Engineer: A tryptophan lies among helical leucines and charged residues at this site on a putative antitoxin from Pseudomonadaceae, of the TIGR02293 family. What suits such a surface?

Target: MASAVIKRFTPSRRTDDSLWDEIGLPSRGEALYRVVRDGLRYSTFCQIAELAGTDSKLLAEILDISPTTAHRRAKAGRFSPHESDRIIRFAQALAAAVKLFEGDRVQARSWMQAPVKGLGNKPPVDMLATSVEAEAVLDLIGRLEHGIVA

Starting minibinder: MSEKRRVSRRKFIPIAIQLKQMAIDDPEAMKMLKEIRPDFKRKNPDEGSYSVPAVAEFLRQATKDVFTDEDSIEEIENIIRKLEQ

Analyst: Every structure and binding change here is a computed prediction, not an observation. Residues numbered 100 or higher are the target's, including that tryptophan, W111; lower numbers are the binder's. The parent sequence is the best design so far.

Engineer: What about R to Q at position 10 and I to N at position 24, both in helix 1?

Analyst: R10 forms a salt bridge with D104 and a backbone hydrogen bond to Q107, while I24 rests against L140 and R143. The variant underperforms in silico and is dropped. Both new residues only graze the target, and fresh contacts from D25 and L33 apparently cannot compensate.

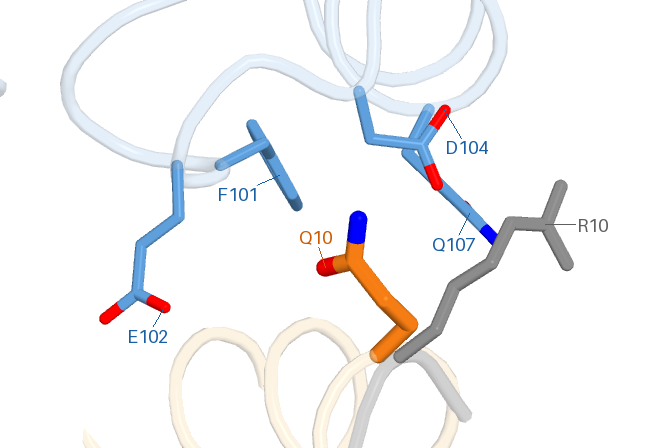
R to Q at position 10 near F101, E102, D104 and Q107, with the old side chain gray, the new one orange and target residues blue. In every panel, a dashed line is a polar contact in that particular model; only those that persist from model to model count as bonds in the text.

Engineer: And K to M at position 20, with P to R at position 38 in helix 2?

Analyst: K20 lies against L144 and I148 and hydrogen-bonds to the H146 backbone; P38 has no lasting contact. The pair is expected to help and enters the parent sequence. M20 touches L144, G147 and I148, a greasy patch that plausibly prefers an uncharged chain. R38 makes no stable contact, though its contribution cannot be excluded.

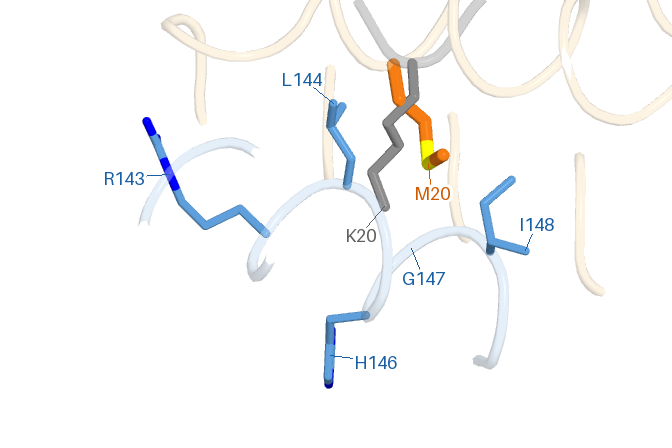
K to M at position 20, beside L144, H146, G147 and I148.

Engineer: R to L at position 9, with E to D at position 75 in helix 4?

Analyst: R9 pairs with E102, while E75 has no regular partner. This variant underperforms badly in silico. Neither new residue engages the target, and R10 loses its bond to Q107, suggesting that the R9 salt bridge steadies this end of the helix.

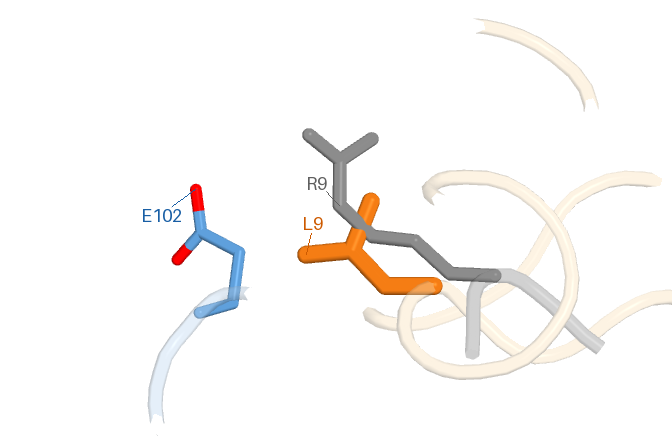
R to L at position 9, near E102.

Engineer: Suppose we take R to E at position 10, P to L at position 14 and I to T at position 24.

Analyst: R10 holds D104 and Q107, and P14 meets F101 and Q107. I24 touches L140 and R143, with a backbone hydrogen bond to the latter. These replacements are expected to hurt greatly, and no reliable pose emerges. Glutamate facing D104 could be repelled, but blame cannot be assigned.

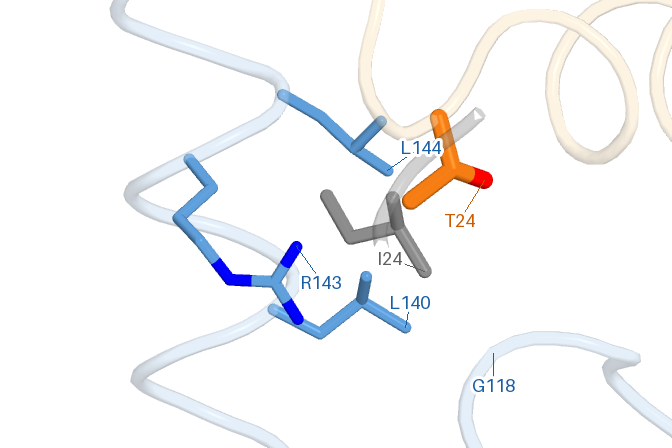
I to T at position 24, near L140, R143 and L144.

Engineer: How about I to M at position 13 and P to F at position 14?

Analyst: I13 sits against F101 and E102, and P14 against F101 and Q107. In silico, the variant underperforms by a wide margin. Its placement is uncertain; perhaps phenylalanine crowds a space that fits proline.

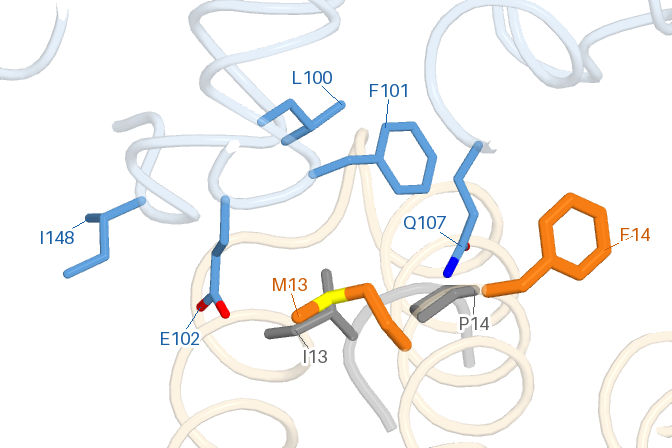
I to M at position 13 and P to F at position 14, near F101, E102 and Q107.

Engineer: R to H at position 9, R to L at position 10 and I to S at position 24?

Analyst: The arginines pair with E102 and D104, and I24 covers L140 and R143. The combination is expected to hurt severely. H9 still hydrogen-bonds to E102, but L10 has no stable partner and S24 only brushes the surface. Lost charge pairing and lost packing probably both matter.

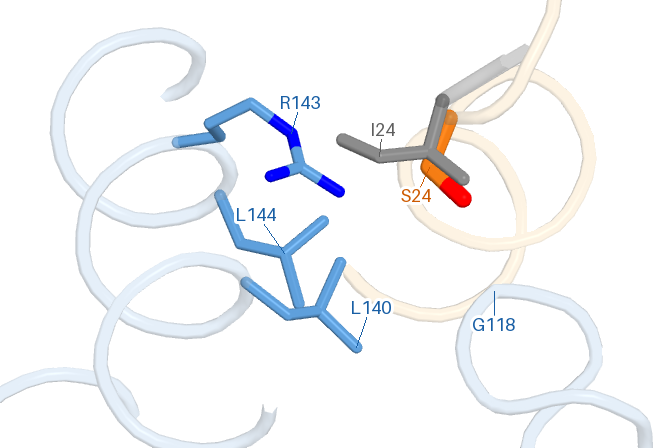
I to S at position 24, near G118, L140 and R143.

Engineer: What of I to R at position 13, A to E at position 16 and I to V at position 17?

Analyst: I13 contacts F101 and E102, A16 skims I148, and I17 meets L100, F101 and I148. This variant outperforms in silico and becomes the parent sequence. R13 keeps the packing, reaches I148, and adds a salt bridge to E102 and a hydrogen bond to the L100 backbone. E16 leans on I148, V17 retains L100 and F101, and D25 gains a salt bridge with R143. Arginine's greasy stem and charged tip seem well matched here, although the credit is shared.

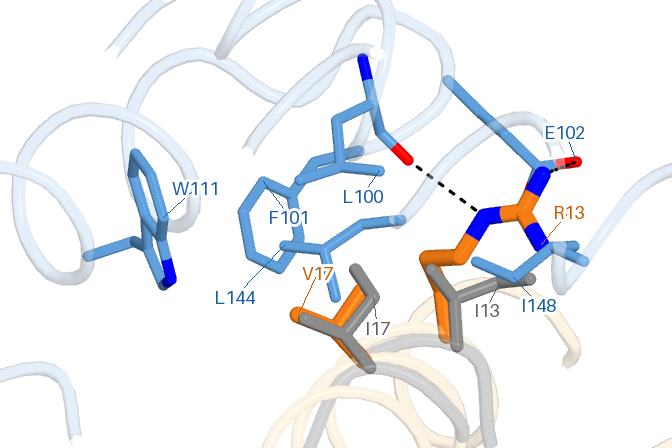
I to R at position 13 and I to V at position 17, near L100, F101, E102 and I148.

Engineer: Then R to E at position 13, I to L at position 24 and R to K at position 37?

Analyst: R13 has that network around E102, and I24 touches L140, R143 and L144. R37, in helix 2, packs against I148 and bonds to its backbone. The variant underperforms heavily in silico, with no dependable pose. Reversing the charge beside E102 is a likely cause.

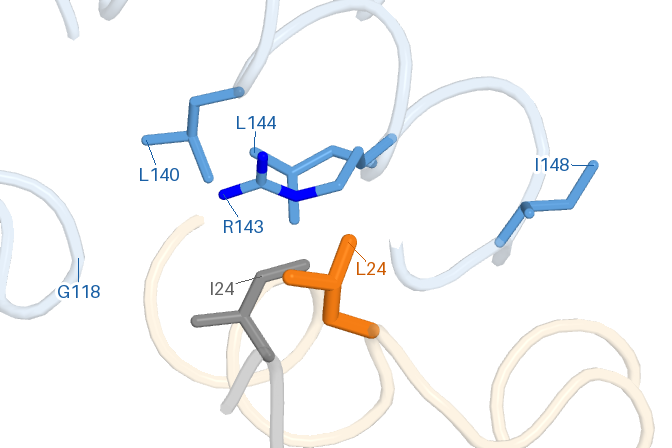
I to L at position 24, near L140, R143 and L144.

Engineer: R to M at position 10 and Q to F at position 21?

Analyst: R10 binds D104 and Q107, while Q21 hydrogen-bonds to W111 and rests on L144. Together the replacements are expected to hurt considerably. The binder has no convincing placement, possibly because neither side chain can reproduce those polar interactions.

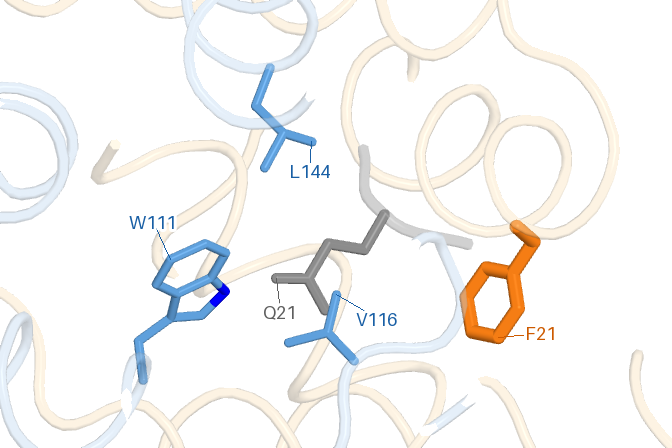
Q to F at position 21, overlaid on the parent sequence's pose near W111, V116 and L144.

Engineer: And R to S at position 10 with Q to H at position 21?

Analyst: Again, R10 starts on D104 and Q107, and Q21 on W111 and L144. The variant strongly underperforms in silico. S10 hardly reaches Q107, and H21 lies against V116 and K117 without the W111 bond. Polarity alone seems insufficient.

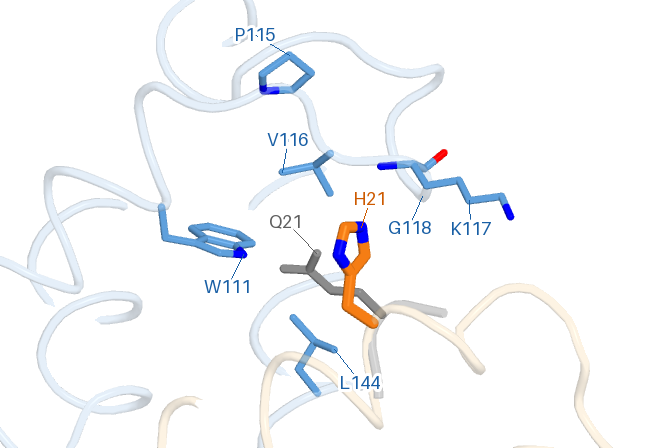
Q to H at position 21, near W111, V116 and K117.

Engineer: Q to M at position 21, with M to T at position 30?

Analyst: Q21 bonds to W111, whereas M30, in helix 2, just grazes G147. This pair is expected to hurt substantially, and its pose is unresolved. Methionine has roughly glutamine's length but is a poor hydrogen-bond partner, which may explain it.

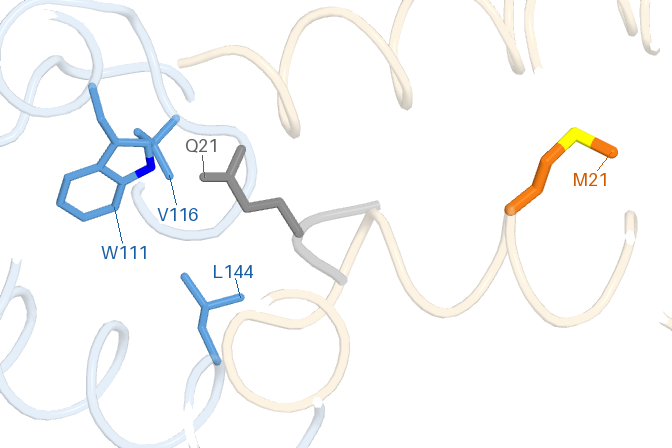
Q to M at position 21, overlaid on the parent sequence's pose near W111, V116 and L144.

Engineer: What happens with R to K at position 13 and Q to N at position 21?

Analyst: R13 engages L100, F101, E102 and I148; Q21 engages W111 and L144. Conservative as it is, the variant underperforms sharply in silico. K13 keeps F101 and the E102 salt bridge but loses L100 and I148. The shorter N21 turns to K117 and the G118 backbone. Reach and shape appear to matter.

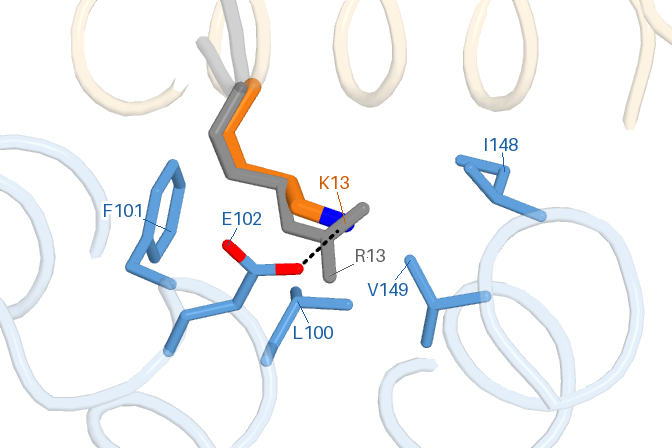
R to K at position 13, near L100, F101, E102 and I148.

Engineer: R to K at position 10, E to V at position 16 and V to I at position 17?

Analyst: R10 holds D104 and Q107, E16 touches I148, and V17 meets L100 and F101. The set is expected to hurt. K10 preserves the Q107 bond but not the salt bridge, and V16 scarcely meets I148. Those losses presumably outweigh I17 reaching I148.

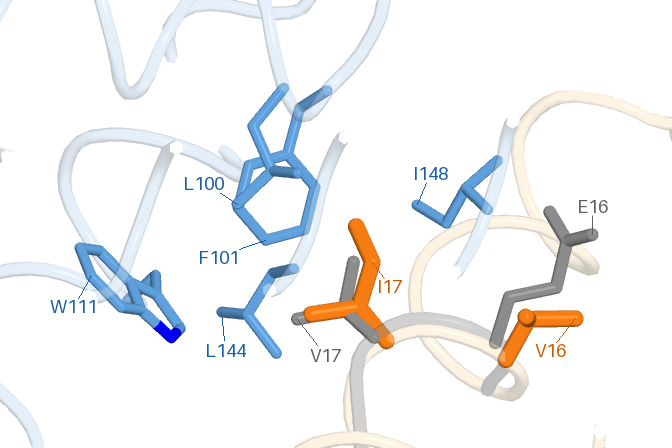
V to I at position 17 and E to V at position 16, near L100, F101 and I148.

Engineer: Consider V to Y at position 17 and Q to F at position 21.

Analyst: V17 nestles against L100 and F101, and Q21 against W111 and L144. In silico this underperforms severely, leaving no trustworthy pose. Aromatic rings a helical turn apart may overfill the site while removing the W111 bond.

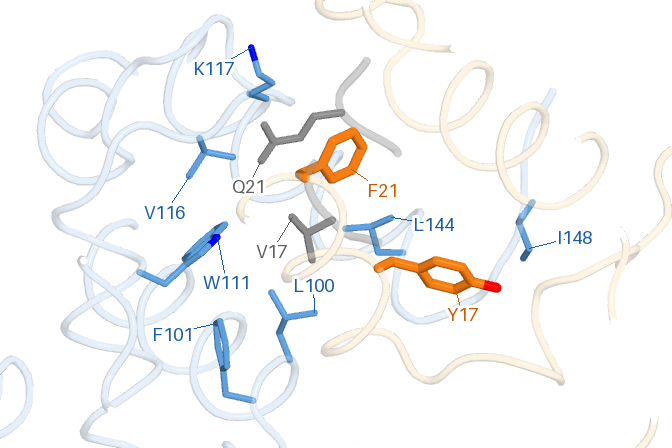
V to Y at position 17 and Q to F at position 21, near L100, F101, W111 and L144.

Engineer: Q to E at position 21, with D to V at position 25?

Analyst: Q21 bonds to W111, and D25, in the loop after helix 1, pairs with R143. The replacements are expected to hurt a great deal. E21 keeps both W111 and L144, but V25 disengages, the binder shifts, and R13 loses its E102 salt bridge. Burying a charge or losing the R143 pairing could be responsible.

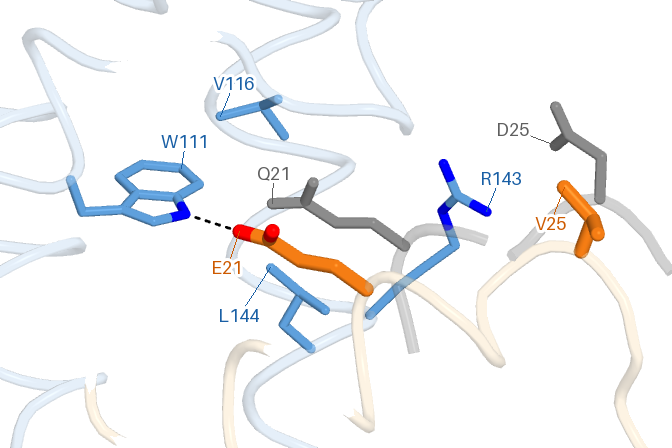
Q to E at position 21 and D to V at position 25, near W111, R143 and L144.

Engineer: M to E at position 30 and R to M at position 37?

Analyst: M30 brushes G147, while R37 lies on I148 and bonds to its backbone. The variant outperforms in silico, so both replacements join the parent sequence. E30 has no lasting contact, M37 keeps the I148 packing, and K41 picks up a bond to that backbone. M20 trades I148 for packing on L144. Methionine may suit this nonpolar edge, but the contacts do not clearly explain the gain.

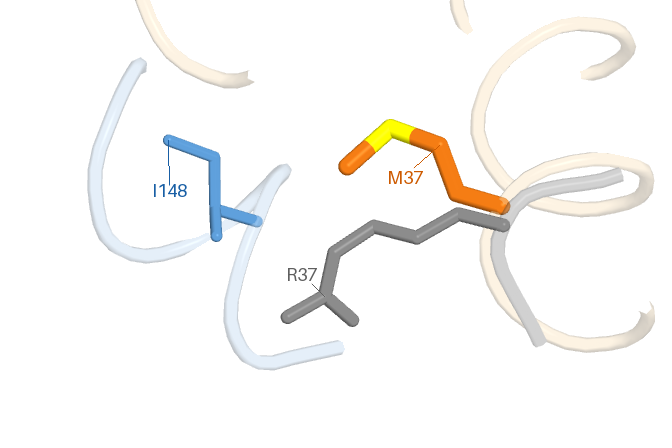
R to M at position 37, beside I148.

Engineer: M to L at position 22 and M to F at position 37?

Analyst: M22 skims K117 and M37 rests on I148. The variant performs about equally in silico, so the parent sequence stays. L22 remains peripheral and F37 touches G147 and I148, suggesting room for a ring without clear benefit.

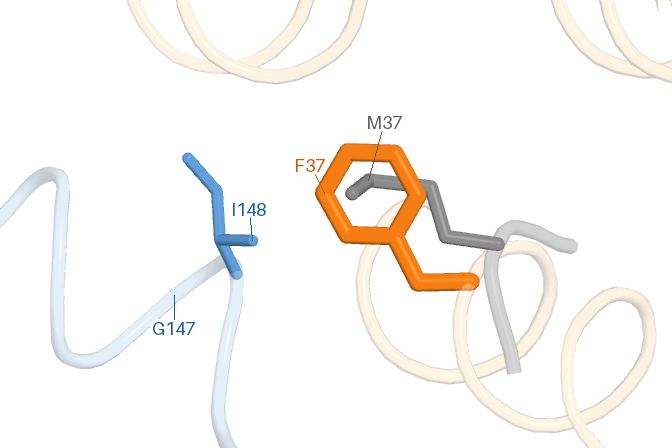
M to F at position 37, beside G147 and I148.

Engineer: Which design comes out best?

Analyst: The one carrying R13, E16, V17, M20, E30, M37 and R38. It far outperforms the start in silico, with a confidently predicted interface.

Final sequence: MSEKRRVSRRKFRPIEVQLMQMAIDDPEAEKMLKEIMRDFKRKNPDEGSYSVPAVAEFLRQATKDVFTDEDSIEEIENIIRKLEQ

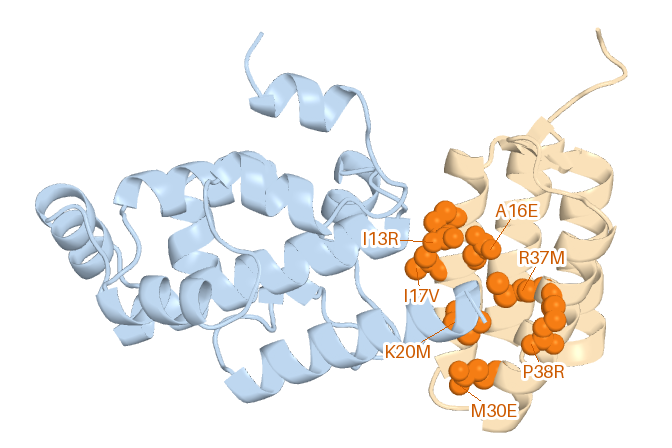
The final complex, with the target pale blue, the binder pale orange and side chains that differ from the start as orange spheres.

Engineer: So what does this target want?

Analyst: The predictions favor a helix with arginines at positions 9, 10 and 13 facing E102 and D104, glutamine at 21 bonding to W111, and aspartate at 25 pairing with R143. They favor compact P14 and V17 against F101, M20 on L144, and I24 on L140 and R143. E16 and methionine or phenylalanine at 37 cover I148, with K41 bonding to its backbone.

They disfavor removing or reversing those charges, even swapping arginine for lysine at 10 or 13, as well as rings at 14 or 17 and small polar residues at 24. Every variant replacing Q21 underperforms greatly in silico. Since replacements always come in groups, each single-position preference remains an inference.